Target, a bacterial bacteriocin immunity protein: MKKMTKKELIELVKKIKNCEGSEEEIDDMIDILEKNIIYPDISNLIFYDEKTPEEIIDIALAYKAIQL

Starting binder, a nanobody (VHH) of 126 residues: DVQLVESGGGLVQAGGSLRLSCAASGFTFSDYNMYWGRQAPGKGREWVSGINAGGDTTAYASSVKGRFTISRDNAKNTLYLQMNNLKPEDTALYYCVKLGRPSKYLYGGIPPDAYWGQGTQVTVSS

In silico complex, binder last:
Amino acid sequence: MKKMTKKELIELVKKIKNCEGSEEEIDDMIDILEKNIIYPDISNLIFYDEKTPEEIIDIALAYKAIQL
Amino acid sequence: DVQLVESGGGLVQAGGSLRLSCAASGFTFSDYNMYWGRQAPGKGREWVSGINAGGDTTAYASSVKGRFTISRDNAKNTLYLQMNNLKPEDTALYYCVKLGRPSKYLYGGIPPDAYWGQGTQVTVSS
């Protein structure tokens, strides 16, 4: 399975933040992002924090899930 | 048929308060995230606030955060916007907004295919 690059992830976040597309297209873009990133509830980081797409992706990619 | 009927607008002096209501019908209100949008004179439509279907997650545009409070009453099929410390730049036609389908995501914006009500005018004098 081909993974998205950081540049592609940043561009995807830009489109989501700007609501570029129909509701279905926006939900699909968020679903794609969630499959590529383990950061929990990344849509909250996109919509509710005042961060740039680059900052959002930097935070998400640095995230490590807590292993039990 | 989907109907969104806004009320509660009016003329108010700067620093004042208004409470907007939106009566919703024609869909299962409790399944949908709901939004407030506005359009100031000579400007495009702007996302103001959103609330998820359950009412436990809210979001606000930076220009209104701390001054506006979105809420909903699913038993009454009603969406609310409490507007405090109003400013002249808040002058706009305020719209209740519904998306075309339920979504697990509460957006920080309004997609172009959303449903907008008829609007209620809010005018804030200096």

The site was a largely helical, acidic surface. The target's Glu23, Asp27, Asp31 and Glu34 lay alongside its nonpolar Ile26 and Ile30 and aromatic Phe47 and Tyr48. The nanobody engaged them mainly through its CDR3 loop, where every mutation below fell. Residues are numbered sequentially along each chain, not by an antibody scheme.

All structures and effects on binding were computed, and none was checked by experiment. Each variant was made from, and compared with, the best design so far, called the template.

## Variant 1: Leu99

The first variant had methionine in place of Leu99, which rested against the target's Glu23. It performed on a par with the template in silico and was not kept. Methionine made the same contact, suggesting that either nonpolar side chain could serve. Small shifts elsewhere, including a hydrogen bond from the binder's Ser62 to the target's Glu50, brought no net gain.

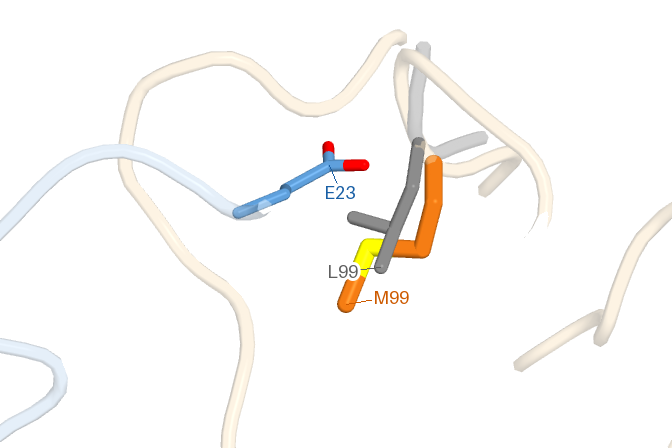
Methionine in place of Leu99 beside Glu23, with the old side chain gray, the new one orange and the target blue. Here and below, any dashes link polar atoms that lie close in one sampled model; only those that persist from model to model count as bonds in the text.

## Variant 2: Tyr105

Arginine was tried in place of Tyr105, which lay against the target's Asp27, Ile30 and Ser43 and hydrogen-bonded to Asp31 and Glu34. The computed result was a near tie, and the template stayed. Arginine formed salt bridges with Asp27, Asp31 and Glu34 and still touched Ile30, while the binder's Ser103 lost its hydrogen bond to Asp27. The charge pairing apparently only made up for what was surrendered.

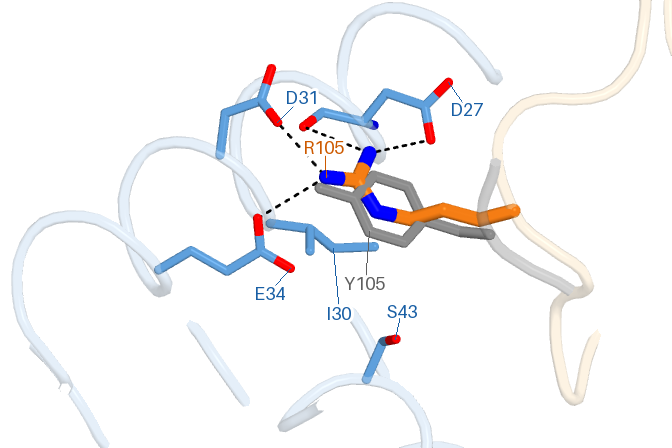
Arginine in place of Tyr105, with the target's Asp27, Ile30, Asp31, Glu34 and Ser43.

## Variant 3: Ile110

Glutamine went in place of Ile110, a residue that only grazed the target's Cys19. The variant underperformed in silico and could not be placed reliably on the target. So faint an original contact did not explain the loss, though isoleucine may have supported the loop itself.

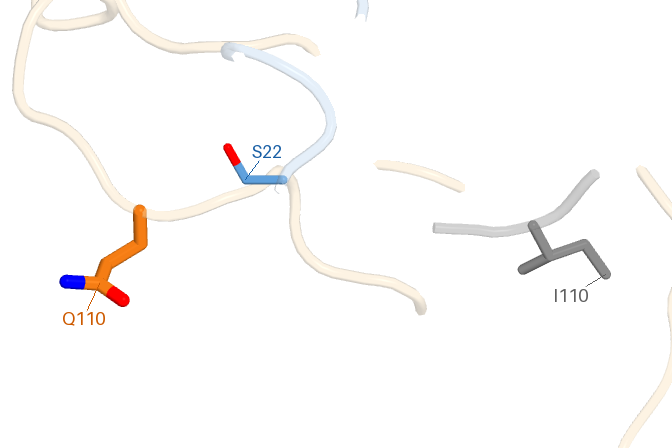
Glutamine in place of Ile110, overlaid on the template's pose near the target's Ser22.

## Variant 4: Pro112 and Ala114

This variant carried phenylalanine in place of both Pro112, which met the target's Gly21, and Ala114, which scarcely reached Glu23. Together the mutations underperformed in silico, leaving the binding geometry uncertain. Added bulk or the loss of proline's rigidity could have been responsible, but neither mutation was tested alone.

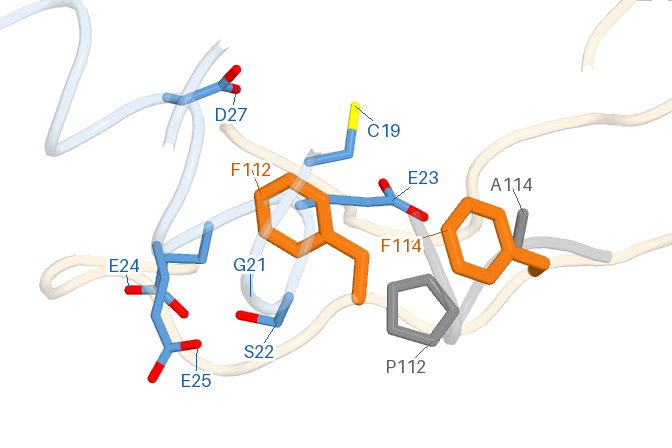
Phenylalanine in place of Pro112 and Ala114, overlaid on the template's pose near the target's Gly21, Ser22 and Glu23.

## Variant 5: Tyr105

Proline in place of Tyr105 removed the ring that lay over the target's Ile30 and the hydroxyl that bonded to Asp31 and Glu34. In silico, this variant underperformed the template, and no dependable complex emerged. Proline could not donate hydrogen bonds and would have constrained the backbone, both plausible costs.

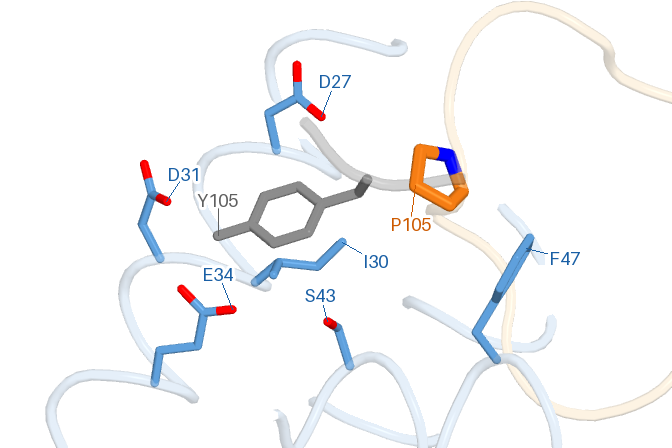
Proline in place of Tyr105, with target residues including Asp27, Ile30, Asp31 and Glu34.

## Variant 6: Leu106

Arginine was put in place of Leu106, which leaned on the target's Tyr48 and formed a backbone hydrogen bond with it. The variant underperformed in silico, with its position on the target unresolved. Although the site was acidic overall, this corner was aromatic and may have suited a long, charged side chain poorly.

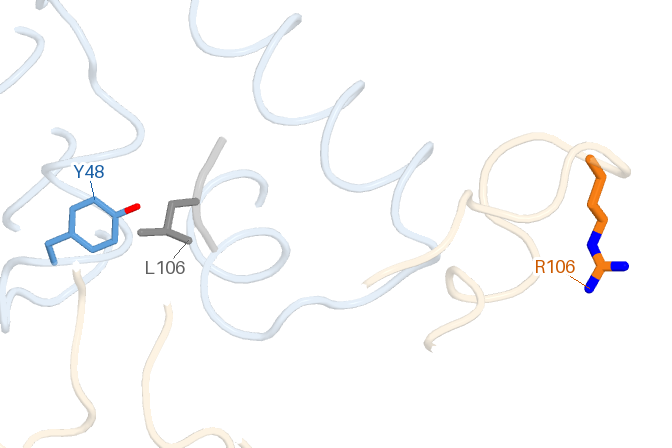
Arginine in place of Leu106, overlaid on the template's pose beside the target's Tyr48.

## Variant 7: Tyr105

Histidine in place of Tyr105 offered a smaller polar ring where tyrosine spanned the target's Asp27, Ile30, Asp31 and Glu34. The variant came out roughly level in silico and was not adopted. Its modeled arrangement was unreliable, however, so the tie was weak evidence that histidine could do tyrosine's job.

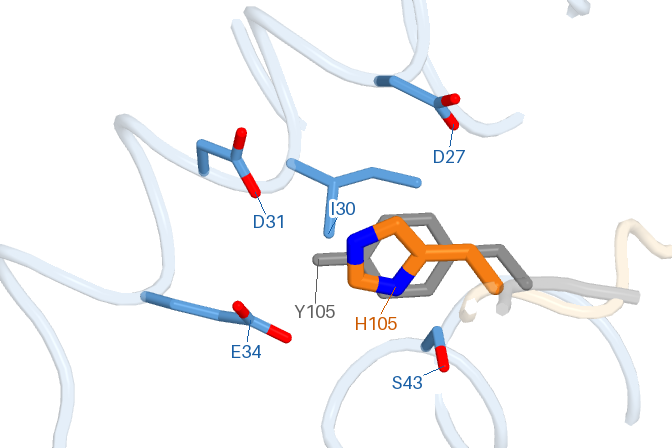
Histidine in place of Tyr105, with the target's Asp27, Ile30, Asp31, Glu34 and Ser43.

## Variant 8: Ser103

Asparagine was introduced in place of Ser103, a hydrogen-bond partner of the target's Asp27. Computed performance hardly moved, and serine stayed. Asparagine preserved the bond, suggesting that either small, neutral donor was adequate.

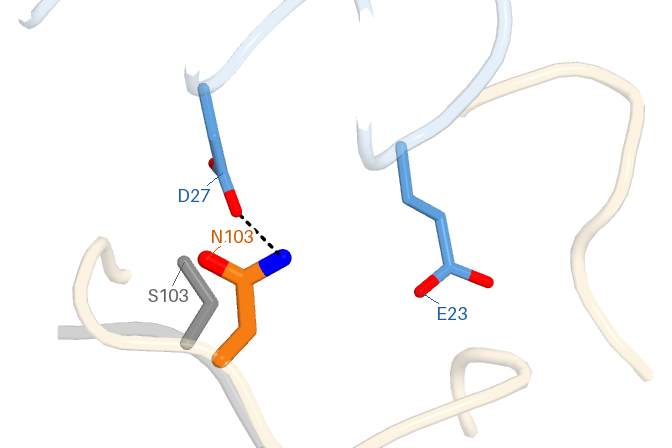
Asparagine in place of Ser103, with the target's Glu23 and Asp27.

## Variant 9: Gly108

This variant had isoleucine in place of Gly108, which just brushed the target's Phe47. It underperformed in silico and yielded no trustworthy model of the complex. A branched side chain may have lacked room, or the loop may have needed a backbone shape that glycine adopts most easily.

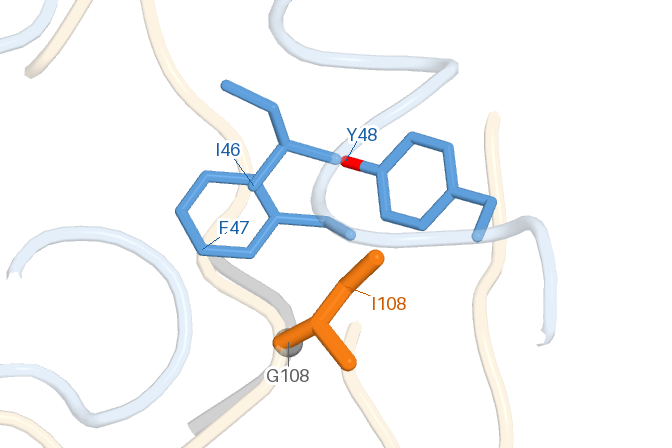
Isoleucine in place of Gly108, overlaid on the template's pose near the target's Ile46, Phe47 and Tyr48.

## Variant 10: Gly109

Tyrosine was tried in place of Gly109, which made only glancing contact with the target's Cys19. The variant outperformed the template by a wide margin in silico and became the new template.

The new ring settled against the target's Lys17, Cys19 and Phe47, and the tyrosine hydrogen-bonded to the backbone of Ile16. It probably succeeded by covering unused surface while securing a polar anchor. Elsewhere, the binder's Lys104 gained a salt bridge to the target's Asp31, while Leu106 lost its packing against Tyr48 but kept the backbone bond.

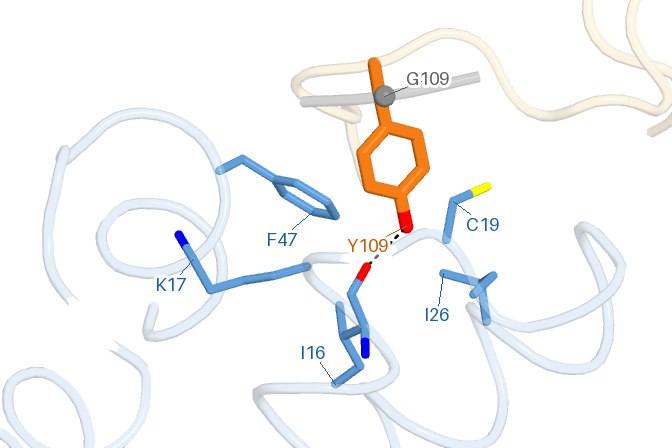
Tyrosine in place of Gly109, with the target's Ile16, Lys17, Cys19, Ile26 and Phe47.

## Variant 11: Tyr105

Histidine in place of Tyr105 was tested again, now alongside Tyr109. In this template Tyr105 lay along the target's Asp27, Ile30, Asp31 and Glu34, hydrogen-bonding to the last two. The variant underperformed severely in silico, and its placement was again doubtful. Histidine may have been too short to bridge these residues, a shortfall perhaps hidden earlier by comparison with a weaker template.

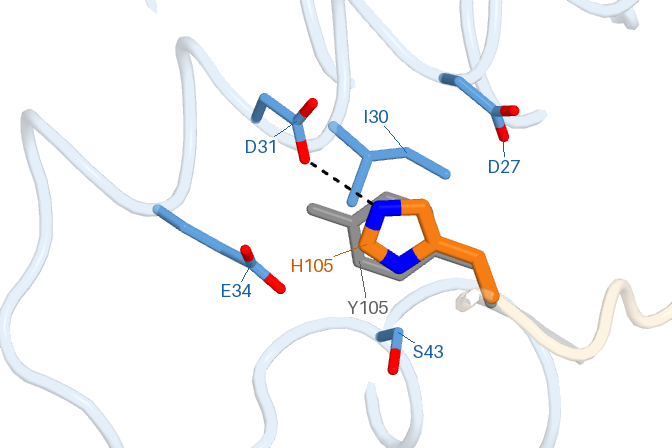
Histidine in place of Tyr105 in the Tyr109 template, with target residues including Asp27, Ile30, Asp31 and Glu34.

## Variant 12: Ser103 and Tyr107

Glutamate in place of Ser103 was combined with histidine in place of Tyr107. Both original residues hydrogen-bonded to the target's Asp27. Tyr107 also contacted Ile26 and Phe47, bonded to the backbone of Glu23 and made a backbone hydrogen bond with Tyr48.

The pair underperformed heavily in silico, with no well-defined complex. Glutamate could have repelled Asp27, and histidine could have lacked tyrosine's reach, but their effects could not be separated.

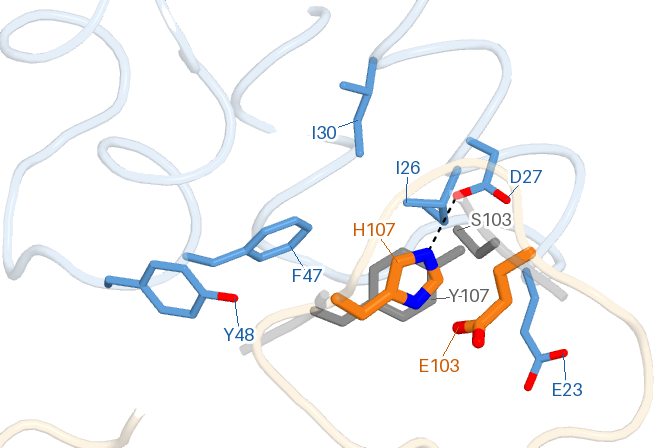
Glutamate in place of Ser103 and histidine in place of Tyr107, with target residues including Glu23, Ile26, Asp27 and Phe47.

## Variant 13: Gly108

Alanine in place of Gly108 added just a methyl group where the loop skimmed the target's Phe47 and Tyr48. The variant underperformed in silico, even though alanine now nestled against both rings. Those contacts did not explain the loss. Taken with the isoleucine result, it suggested that the loop relied on glycine's small size or backbone freedom.

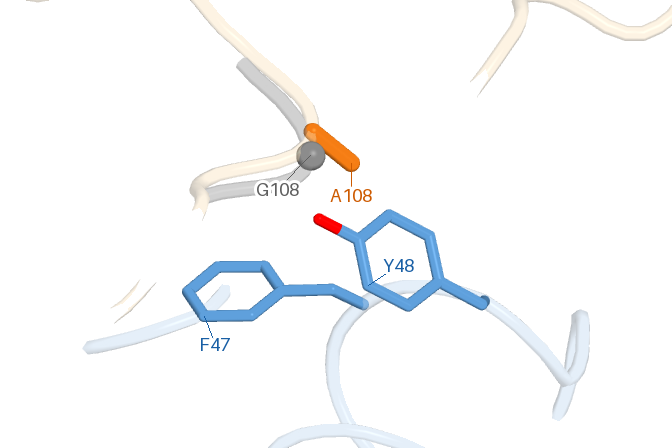
Alanine in place of Gly108, with the target's Phe47 and Tyr48.

## Variant 14: Leu106

Valine went in place of Leu106, whose remaining link to the target was its backbone hydrogen bond with Tyr48. This variant outperformed the template in silico and replaced it. The bond persisted and nothing new appeared, so the contacts left the gain unexplained. A compact, branched side chain may have steadied the backbone in a way that flexible arginine could not.

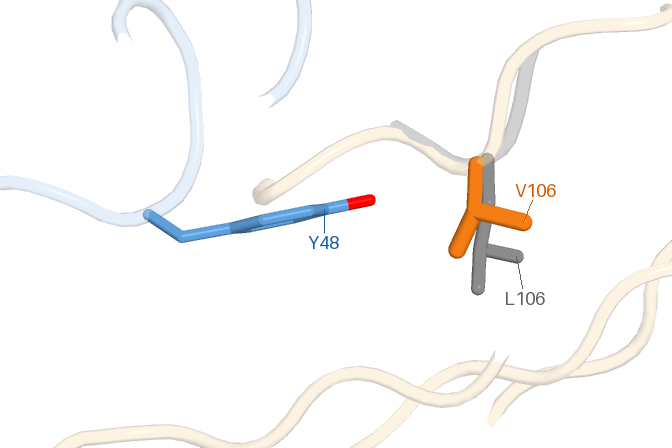
Valine in place of Leu106, beside the target's Tyr48.

## Variant 15: Lys104 and Gly108

This variant paired glutamate in place of Lys104 with threonine in place of Gly108. The lysine formed a salt bridge with the target's Asp31, and the glycine lightly touched Phe47 and Tyr48. In silico the combination underperformed badly, and no clear binding mode was found. Reversing the charge beside Asp31 was a plausible cause, but other replacements of Gly108 had been costly alone, so the blame could not be assigned.

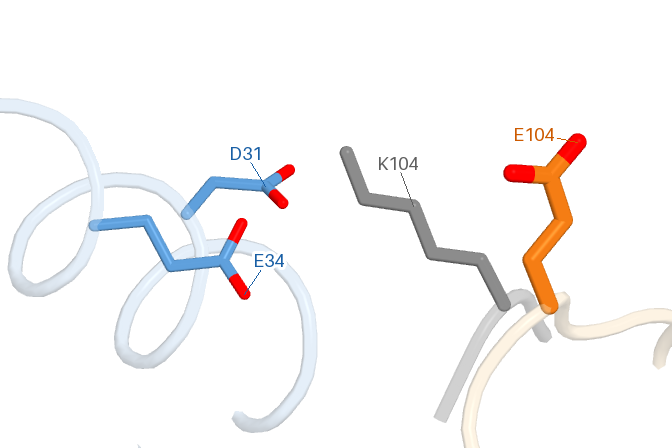
Glutamate in place of Lys104, overlaid on the template's pose near the target's Asp31 and Glu34.

## Variant 16: Gly100 and Asp113

Glutamine in place of Gly100 came with histidine in place of Asp113. The glycine's backbone hydrogen-bonded to the target's Glu23, while the aspartate by now had no consistent target contact. The variant outperformed the template in silico, and both mutations were carried forward.

Gln100 retained the backbone bond and also lay against Glu23, as did the binder's Pro111, while His113 made no lasting contact. Closer packing around Glu23 or removal of a negative charge near an acidic surface could have helped, but neither mutation could be credited individually.

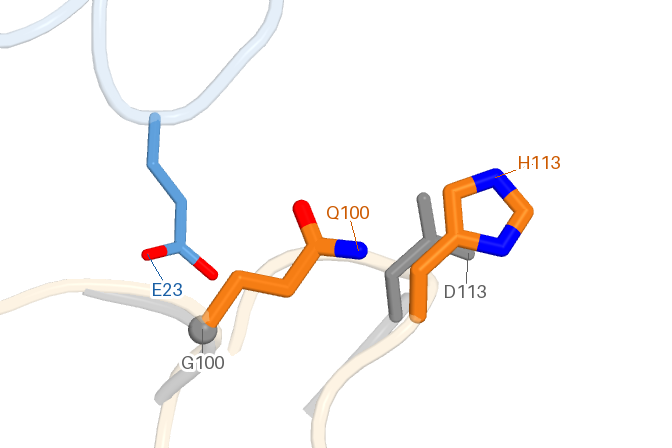
Glutamine in place of Gly100 and histidine in place of Asp113, with the target's Glu23.

## Variant 17: Tyr105

Methionine was tried in place of Tyr105, which still contacted the target's Asp27 and Ile30 and hydrogen-bonded to Asp31 and Glu34. The variant greatly underperformed in silico and could not be positioned with confidence. Methionine offered length and nonpolar surface but no side-chain donor for the carboxylates, which tyrosine and arginine had both supplied.

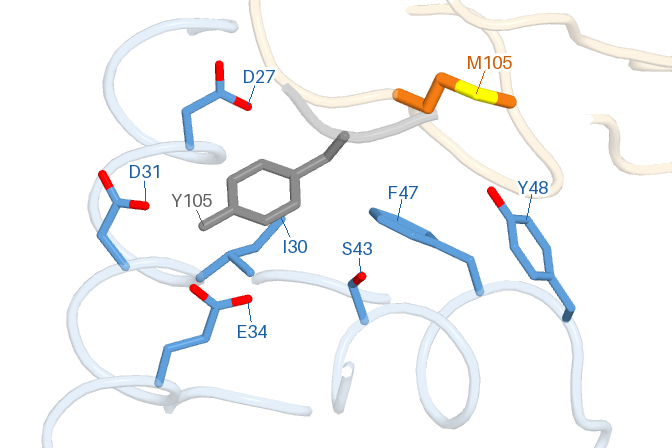
Methionine in place of Tyr105, overlaid on the template's pose near target residues including Asp27, Ile30, Asp31 and Glu34.

## The resulting design

Variant 16 was the best overall, carrying Gln100, Val106, Tyr109 and His113. It far outperformed the starting nanobody in silico, and its interface was predicted with confidence.

Its sequence: DVQLVESGGGLVQAGGSLRLSCAASGFTFSDYNMYWGRQAPGKGREWVSGINAGGDTTAYASSVKGRFTISRDNAKNTLYLQMNNLKPEDTALYYCVKLQRPSKYVYGYIPPHAYWGQGTQVTVSS

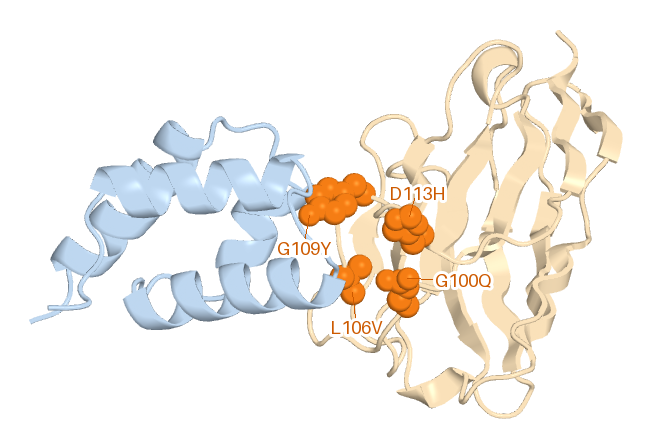
The final complex, with the target pale blue, the binder pale orange and side chains that differ from the start as orange spheres.

The predictions favored a CDR3 that combined aromatic packing with hydrogen bonding. Tyr109, the largest computed gain, covered the target's Lys17, Cys19 and Phe47 and bonded to the backbone of Ile16. Tyr107 linked Ile26 and Phe47 to Glu23 and Asp27. Position 105 appeared to need a long side chain that could cross Ile30 and donate hydrogen bonds to Asp31 and Glu34, as tyrosine did and arginine did on the starting template.

Along the target's acidic stretch, the modeled interface used positive or neutral partners: Arg101 and a small donor at 103 for Asp27, Lys104 for Asp31, and Leu99, Gln100, Arg101 and Pro111 around Glu23. At the target's Tyr48, compact valine was preferred at 106, with the binder's framework Trp47 and CDR2 Ala59 also in contact.

The predictions argued against any of the tested replacements for Gly108, against arginine at 106 or glutamine at 110, and against proline, methionine or, on the improved template, histidine at 105. Acidic residues at 103 and 104, histidine at 107 and bulky rings at 112 and 114 also looked unfavorable, although these were tested only in combinations.